Scientist: This site on the Link domain of mouse hyaluronan and proteoglycan link protein 3 mixes exposed aromatic rings with charged side chains and backbone polar groups. How does an antibody Fv cover the greasy parts while satisfying the polar ones?

The target is: GRVYYLENPKKLTLLEAREACQEDGAQISTVGQLFAAWKFRGLDRCDAGWLADGSARYPIVHPRLNCGPPEPGVRTFGFPDPHTRYGVYCYV

The starting Fv is: VH: QVQLVQSGAEVKKPGASVKVSCKAFGYTLTHYNMHWVRQAPGQGLEWVGWIFPYNGNTNYAQKFQGRVTMTRDTSISTAYMELSRLRSDDTAVYYCARESHEFPALDIWGQGTMVTVSS VL: DIQMTQSPSSVSASVGDRVTIACRASESTDDLLNWYQQRPGKAPQLLIYADDFLESGVPSRFSGSGSGTDFTLTINSLQPEDFATYYCQQRFGRTVTFGGGTKLEIK

This is the structural model for those sequences.
């Protein structure tokens, strides 16, 4: 399977994010799937996206200016209100 | 080095409140979720809740809803847990623990704070 | 809420033995599982995260496996420092659940 950030013209609520992945022939990614993509496939995006557990996160291999903390990792915005708008990470 | 240092032991009477502090060293408090976990004498680990210090959002175990409040002061890199209406079965060691960025696991733990509730 | 059941609750073993500890979730979460070690009188320490990744500094005699609802921790060739209590832990959405613990004692 492959994790990817869904290229969508609009940011999405959690419900919309689940639907958008399904419409693209995928499922919304779990934290474990995003972790594996970050750790083993080098997925690096400075774009917060919804995950299946209702968290919003972004994966960074190479820290950089204007992109959060100086440490690499699967960064977190916690568990935002489900009506907040973010991108989404999908899994096929 | 990264570490969490907690406030000292507390002895309280039933009905009182206790506020335990957890100061972060060697990392930026607002970048990581902070969990609180307690352990009664001779018993297992029990999750109390988490706070995300960046925005102050919290989530508490249902058992503690209405009695626990988790806060933080980012200017001094410190998280707090306050437990009210104490009972004798709240006697426990209370730990703060940081959630890692690699995967949501508790990678750094404080030394624990013993809270004893006795009449 | 998810319940995590550990078995056995205690086990006696000798230095050099191989021990397995089981952890069962009451339902599948599609999330990965973590293991913690707690030596007597000490705070817990992360041992294994995301089912089978060893935390930095953890010896290779420790391993994790499992999926779905059934997970195991295996310790090959027990050492004196391994006599401790072991806890599994998983998340379901916003909540966190620990297993009841397994105490590993000297035989």
């Amino acid at each position: 399977g492959r994790v990817y950030y869904l290229e969508n013209p609009k940011k999405l609520t959690l419900l919309e994010a689940r639907e958008a992945c399904q419409e693209d022939g995928a499922q919304i990614s779990t934290v474990g799937q995003l972790f594996a993509a970050w750790k083993f496939r080098g997925l690096d995006r400075c774009d917060a996206g919804w995950l299946a557990d209702g968290s919003a996160r972004y994966p960074i291999v190479h820290p950089r200016l204007n992109c959060g903390p100086p440490e690499p990792g699967v960064r977190t915005f916690g568990f935002p209100d489900p009506h907040t708008r973010y991108g989404v990470y999908c899994y096929v | 080095q990264v570490q969490l240092v907690q406030s000292g032991a507390e002895v309280k009477k039933p009905g009182a409140s206790v506020k335990v502090s957890c100061k972060a060293f060697g990392y930026t408090l607002t970048h990581y979720n902070m969990h609180w976990v307690r352990q009664a004498p001779g018993q297992g680990l029990e999750w109390v809740g988490w706070i995300f210090p960046y925005n102050g959002n919290t989530n508490y175990a249902q058992k503690f809803q209405g009695r626990v409040t988790m806060t933080r002061d980012t200017s001094i890199s410190t998280a707090y847990m306050e437990l009210s209406r104490l009972r004798s079965d709240d006697t426990a060691v209370y730990y703060c623990a940081r959630e890692s960025h690699e995967f949501p696991a508790l990678d750094i733990w404080g030394q624990g704070t013993m809270v004893t509730v006795s009449s | 809420d998810i319940q995590m059941t550990q078995s056995p609750s205690s086990v006696s073993a000798s230095v050099g033995d191989r021990v397995t500890i089981a952890c069962r979730a009451s339902e599948s979460t599609d999330d990965l599982l973590n293991w913690y070690q707690q030596r007597p009188g000490k705070a817990p320490q992360l041992l294994i995260y995301a089912d089978d990744f060893l935390e930095s500094g953890v010896p290779s005699r420790f391993s994790g496996s499992g999926s779905g609802t059934d997970f195991t921790l295996t310790i090959n060739s027990l050492q004196p420092e391994d006599f401790a209590t072991y806890y599994c832990q998983q998340r379901f959405g916003r909540t966190v659940t620990f297993g009841g613990g397994t105490k590993l004692e000297i035989k």

Colleague: Every structure and binding effect here is computed, not measured. HC and LC mark the antibody's heavy and light chains, and unprefixed residues are the target's. Numbering is sequential along each chain, not by an antibody scheme. The parent is the best design so far.

Scientist: How does the LC D30T variant bind compared with the parent?

Colleague: More weakly, by prediction. The CDR-L1 aspartate only grazes T30, threonine finds no steady partner, and LC F53 loses contact with K39. These small changes don't clearly explain the decline.

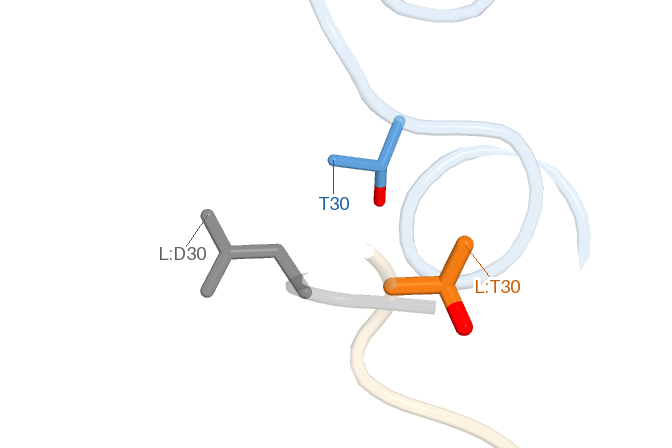
LC D30T beside target T30, with the old side chain gray, the new one orange and the target blue. Only one of the repeated predictions is pictured each time, with dashes for its possible hydrogen bonds; a bond that most other predictions lack is treated as absent in the text.

Scientist: What do HC H101S and HC E102I do to binding?

Colleague: Predicted binding holds steady, so the parent stays. In CDR-H3, serine gives up histidine's packing against P69 but keeps the backbone hydrogen bond to V74. Isoleucine retains W38 and adds F35. Gain and loss may cancel.

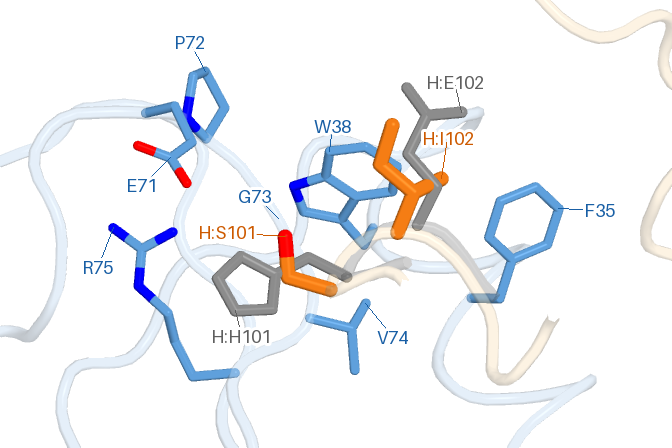
HC H101S and HC E102I with target F35, W38 and V74.

Scientist: What affinity change is expected for LC R94Y?

Colleague: A decrease. Both side chains lie against F79 from CDR-L3, and LC D30 and LC D31 even gain hydrogen bonds, so the contacts leave this unexplained. Offering a ring to a ring doesn't automatically help.

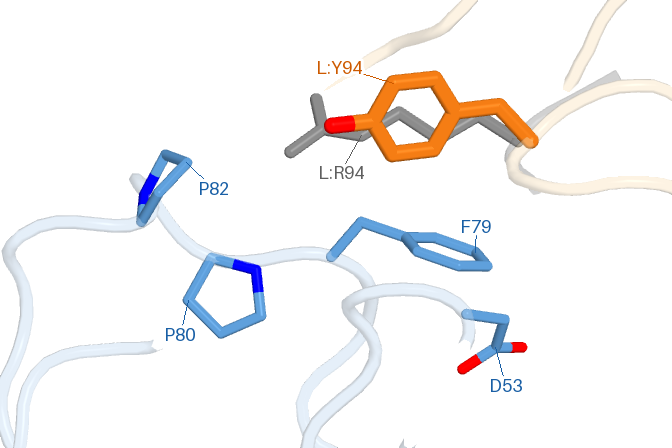
LC R94Y with target D53, F79 and P80.

Scientist: Do HC H31Y and HC E102I weaken or strengthen the grip?

Colleague: They strengthen it in the model, and this becomes the parent. The CDR-H1 tyrosine covers G68 as well as P69, while isoleucine replaces glutamate against W38. Broader loop coverage and a nonpolar neighbour for tryptophan may both help, but neither mutation is isolated.

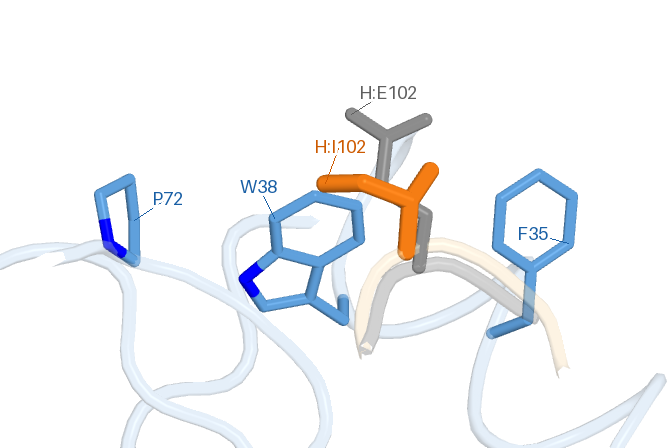
HC E102I with target F35, W38 and P72.

Scientist: Should I expect a boost from HC Y31D, HC N33D, HC H101T and LC R91P?

Colleague: No, expect a steep decline. HC D31 loses G68 and sits near the like-charged E71, while HC D33 only brushes T76 and G78. Threonine keeps the V74 backbone bond but loses the parent histidine's packing along G73 to R75. Proline removes the salt bridge to D53. Poorer electrostatics and packing probably combine.

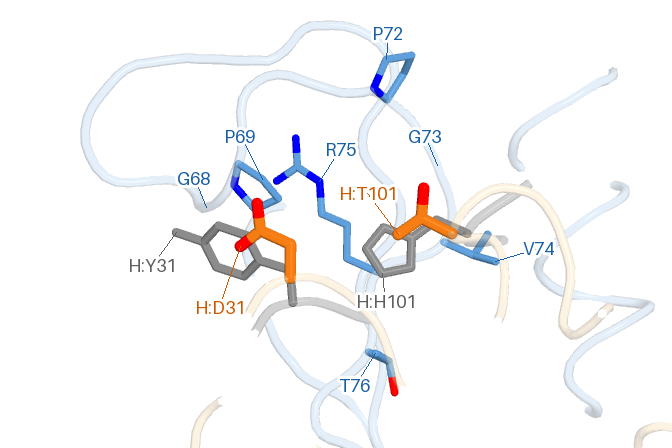
HC H101T and HC Y31D with target G68, P69 and V74.

Scientist: Do HC Y32H, HC N57I, HC H101Y and LC D30Y favour or disfavour binding?

Colleague: They are predicted to disfavour it. HC I57 lies along F79 to D81, HC Y101 hydrogen-bonds to E71, and LC Y30 still meets T30. However, HC position 32 loses its own bond to E71, HC Y31 leaves G68 and P69, and HC F52 leaves T76. The new contacts seem to come at the expense of established ones.

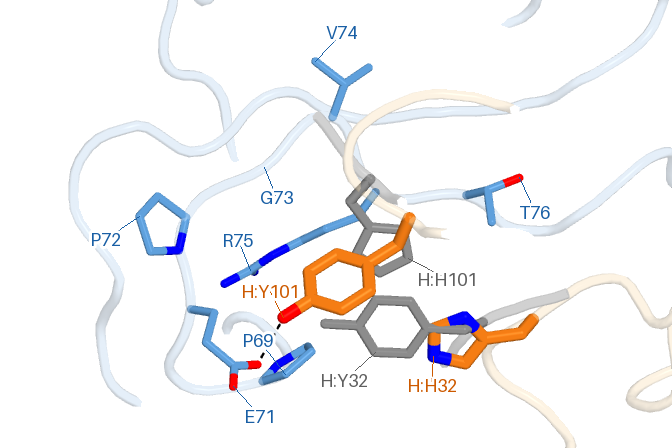
HC H101Y and HC Y32H with target P69, E71 and R75.

Scientist: Compare the parent with a variant carrying HC Y31S, HC H101T, HC I102F and HC P104I.

Colleague: The variant's modelled binding is far weaker. Serine scarcely reaches P69, though threonine keeps the V74 bond and phenylalanine touches W38 and P72. HC I104 meets F35 instead of V31, while HC F103 and LC F53 both lose F35. Removing a rigid proline might reshape CDR-H3, but four mutations share the blame.

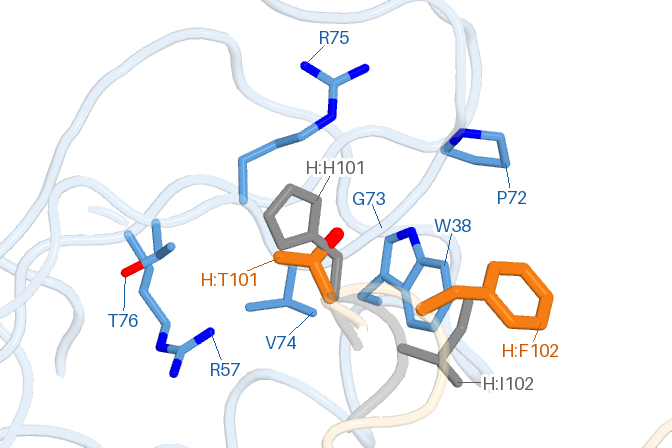
HC H101T and HC I102F with target W38, P72 and V74.

Scientist: What happens with HC F52W, LC A50N, LC G93F and LC R94I?

Colleague: Computed binding weakens greatly. Tryptophan keeps T76 and F77 but loses G78, and HC Y31 loses G68. LC N50 still meets F35, LC I94 still meets F79, and LC F93 now rests against D53. A polar amide on a ring and a ring on a carboxylate are plausible mismatches.

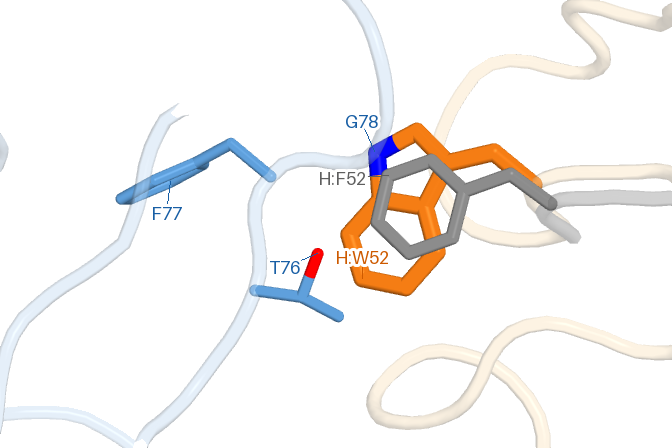
HC F52W with target T76, F77 and G78.

Scientist: What is the expected affinity change for HC L29F, HC N33M, HC Y54G and HC H101S?

Colleague: An increase, making this the parent. Methionine reaches F79, where asparagine has no steady contact. Serine trades histidine's packing for a hydrogen bond to the P72 backbone and retains the V74 bond. Both look chemically well matched. HC positions 29 and 54 have no lasting target contact before or after, though they could act through loop shape.

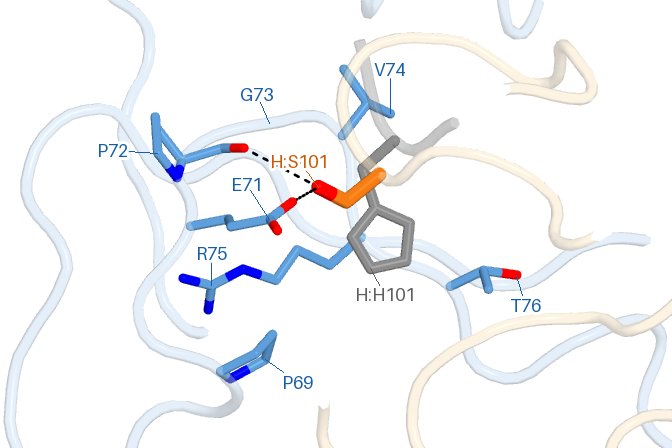
HC H101S with target P72, G73 and V74.

Scientist: Do HC Y31W, HC M33E, HC I102E and LC R91K loosen or tighten the grip?

Colleague: They loosen it sharply, by prediction. Tryptophan adds Y58 and F77, but HC E33 nearly lets go of F79, HC E102 puts charge against F35 and W38, and lysine lacks the D53 salt bridge. HC S101 also loses its P72 bond. Stripping water from two carboxylates near aromatic surfaces may be costly.

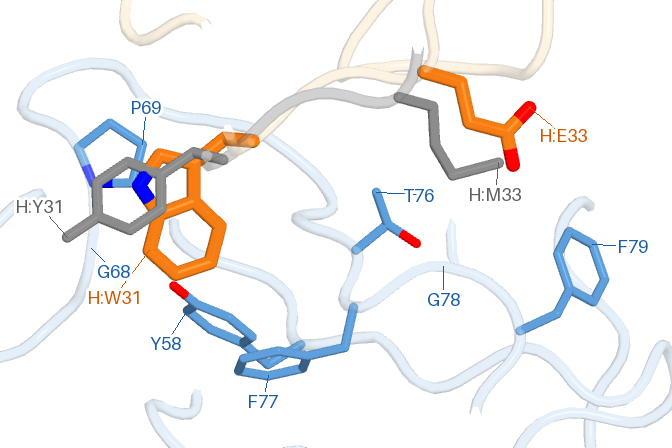
HC Y31W and HC M33E with target Y58, P69, F77 and F79.

Scientist: Should I expect HC N55D to boost binding?

Colleague: Yes, a slight boost is predicted, and the mutation is carried forward. Either CDR-H2 side chain merely skims F77, so the contacts offer no explanation.

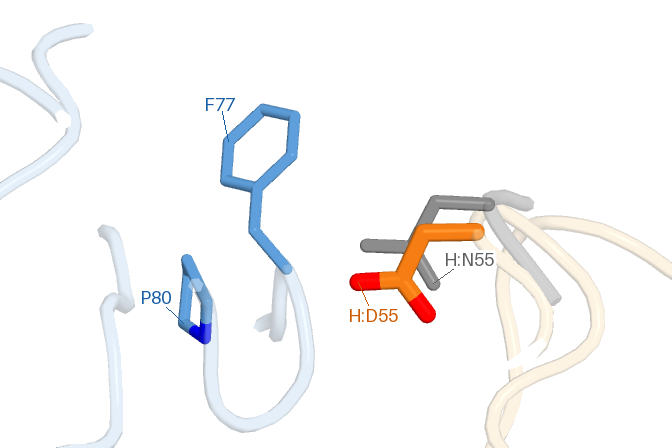
HC N55D with target F77 and P80.

Scientist: Comment on whether HC M33D, HC S101F, LC L32F and LC R91E favour binding.

Colleague: They strongly disfavour predicted binding. The model cannot place this variant reliably, so its contacts are unknown. In the parent, HC M33 covers F79, HC S101 bonds to P72 and V74, LC L32 grazes F35, and LC R91 pairs with D53. A glutamate facing D53 could be repelled, but that is conjecture.

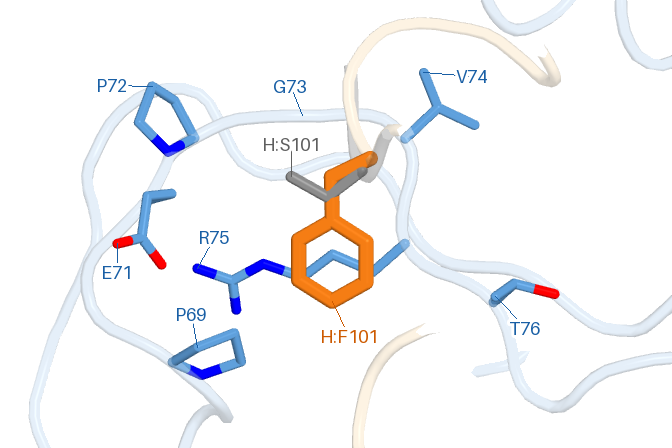
HC S101F with target P72, V74 and R75.

Scientist: How does LC D30Y alone compare with the parent?

Colleague: It binds about equally in the model and isn't kept. Aspartate rests against T30, whereas tyrosine hardly reaches it, so the extra bulk apparently finds nothing to cover.

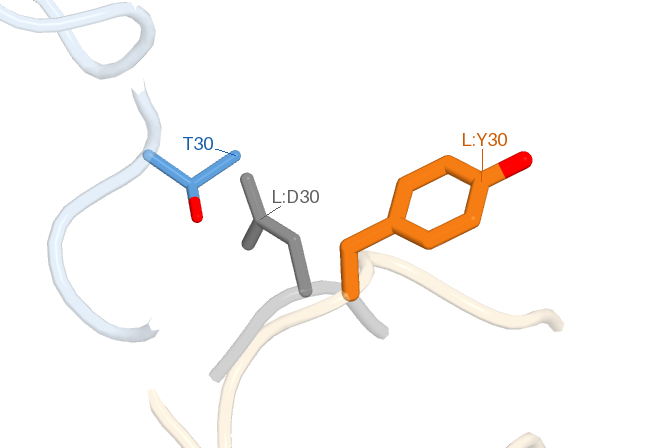
LC D30Y with target T30.

Scientist: What does LC R91K do by itself?

Colleague: Nothing notable to predicted binding, and arginine stays. Lysine loses the D53 salt bridge, remains near the positive R57 and gains contact with F79. That bridge therefore seems replaceable, and its loss alone is unlikely to explain the earlier large declines.

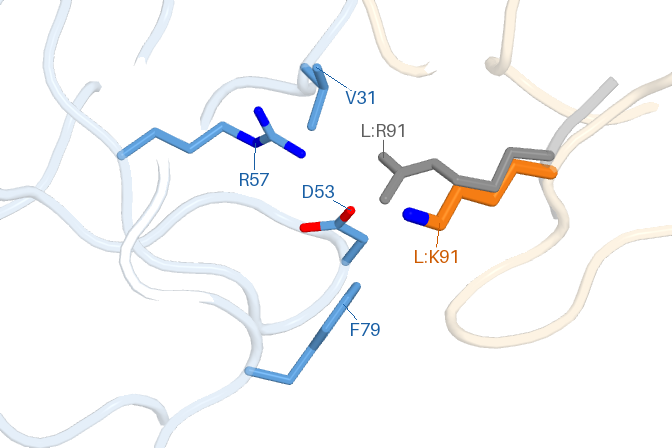
LC R91K with target D53, R57 and F79.

Scientist: What affinity change is expected from HC Y31I, HC S101T, HC I102N and LC L32F?

Colleague: A decrease. Isoleucine keeps P69 but loses G68, and threonine keeps the V74 bond but loses the one to P72. Asparagine sets a polar group against W38, while phenylalanine only brushes V31 and G32. Several modest losses probably add up.

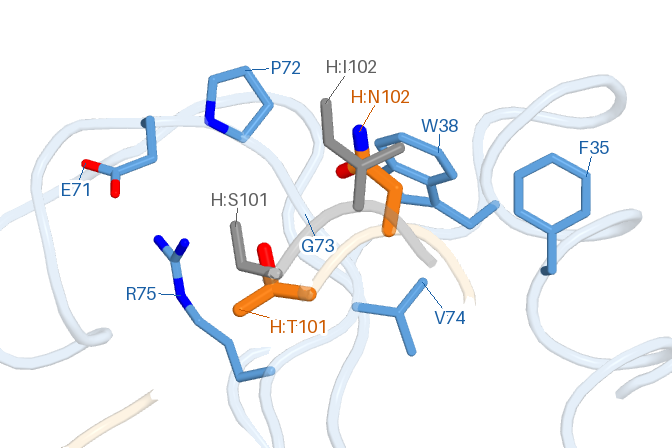
HC S101T and HC I102N with target W38, P72 and V74.

Scientist: Which design comes out best?

Colleague: The one combining HC L29F, HC H31Y, HC N33M, HC Y54G, HC N55D, HC H101S and HC E102I with the original LC. It is predicted to bind far better than the start, with a confidently modelled interface.

Its sequence is: VH: QVQLVQSGAEVKKPGASVKVSCKAFGYTFTYYMMHWVRQAPGQGLEWVGWIFPGDGNTNYAQKFQGRVTMTRDTSISTAYMELSRLRSDDTAVYYCARESSIFPALDIWGQGTMVTVSS VL: DIQMTQSPSSVSASVGDRVTIACRASESTDDLLNWYQQRPGKAPQLLIYADDFLESGVPSRFSGSGSGTDFTLTINSLQPEDFATYYCQQRFGRTVTFGGGTKLEIK

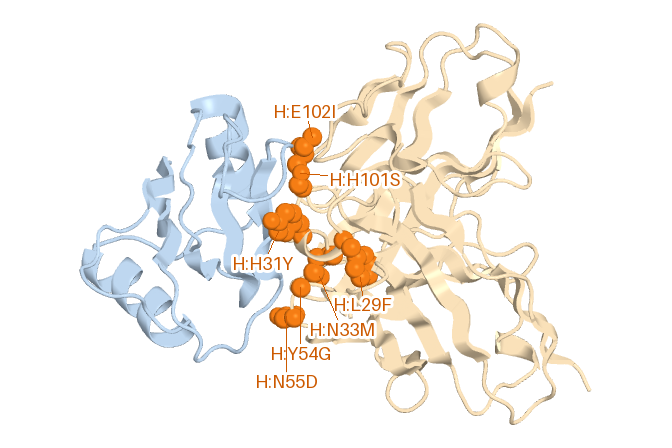
The final complex, with the target pale blue, the binder pale orange and side chains that differ from the start as orange spheres.

Scientist: So what does this target want from a binder?

Colleague: The predictions favour largely nonpolar cover for its exposed rings. HC F103, LC Y49, LC A50 and LC F53 surround F35, with HC I102 on W38 and HC P104 on V31. HC M33, HC W50 and LC R94 meet F79, and HC F52 lies along T76 to G78.

From G68 to V74, they favour tyrosines at HC 31 and 32, covering G68 and P69 and bonding to E71, plus a small serine at HC 101 that bonds to the target's backbone. HC E99 pairs with R57 and LC R91 with D53, although lysine is tolerated at LC 91.

They argue against LC D30T and LC R94Y individually. Less certainly, because the mutations come in groups, they suggest avoiding acids at HC 31 and 33, polar side chains at HC 102, and added bulk that displaces existing contacts.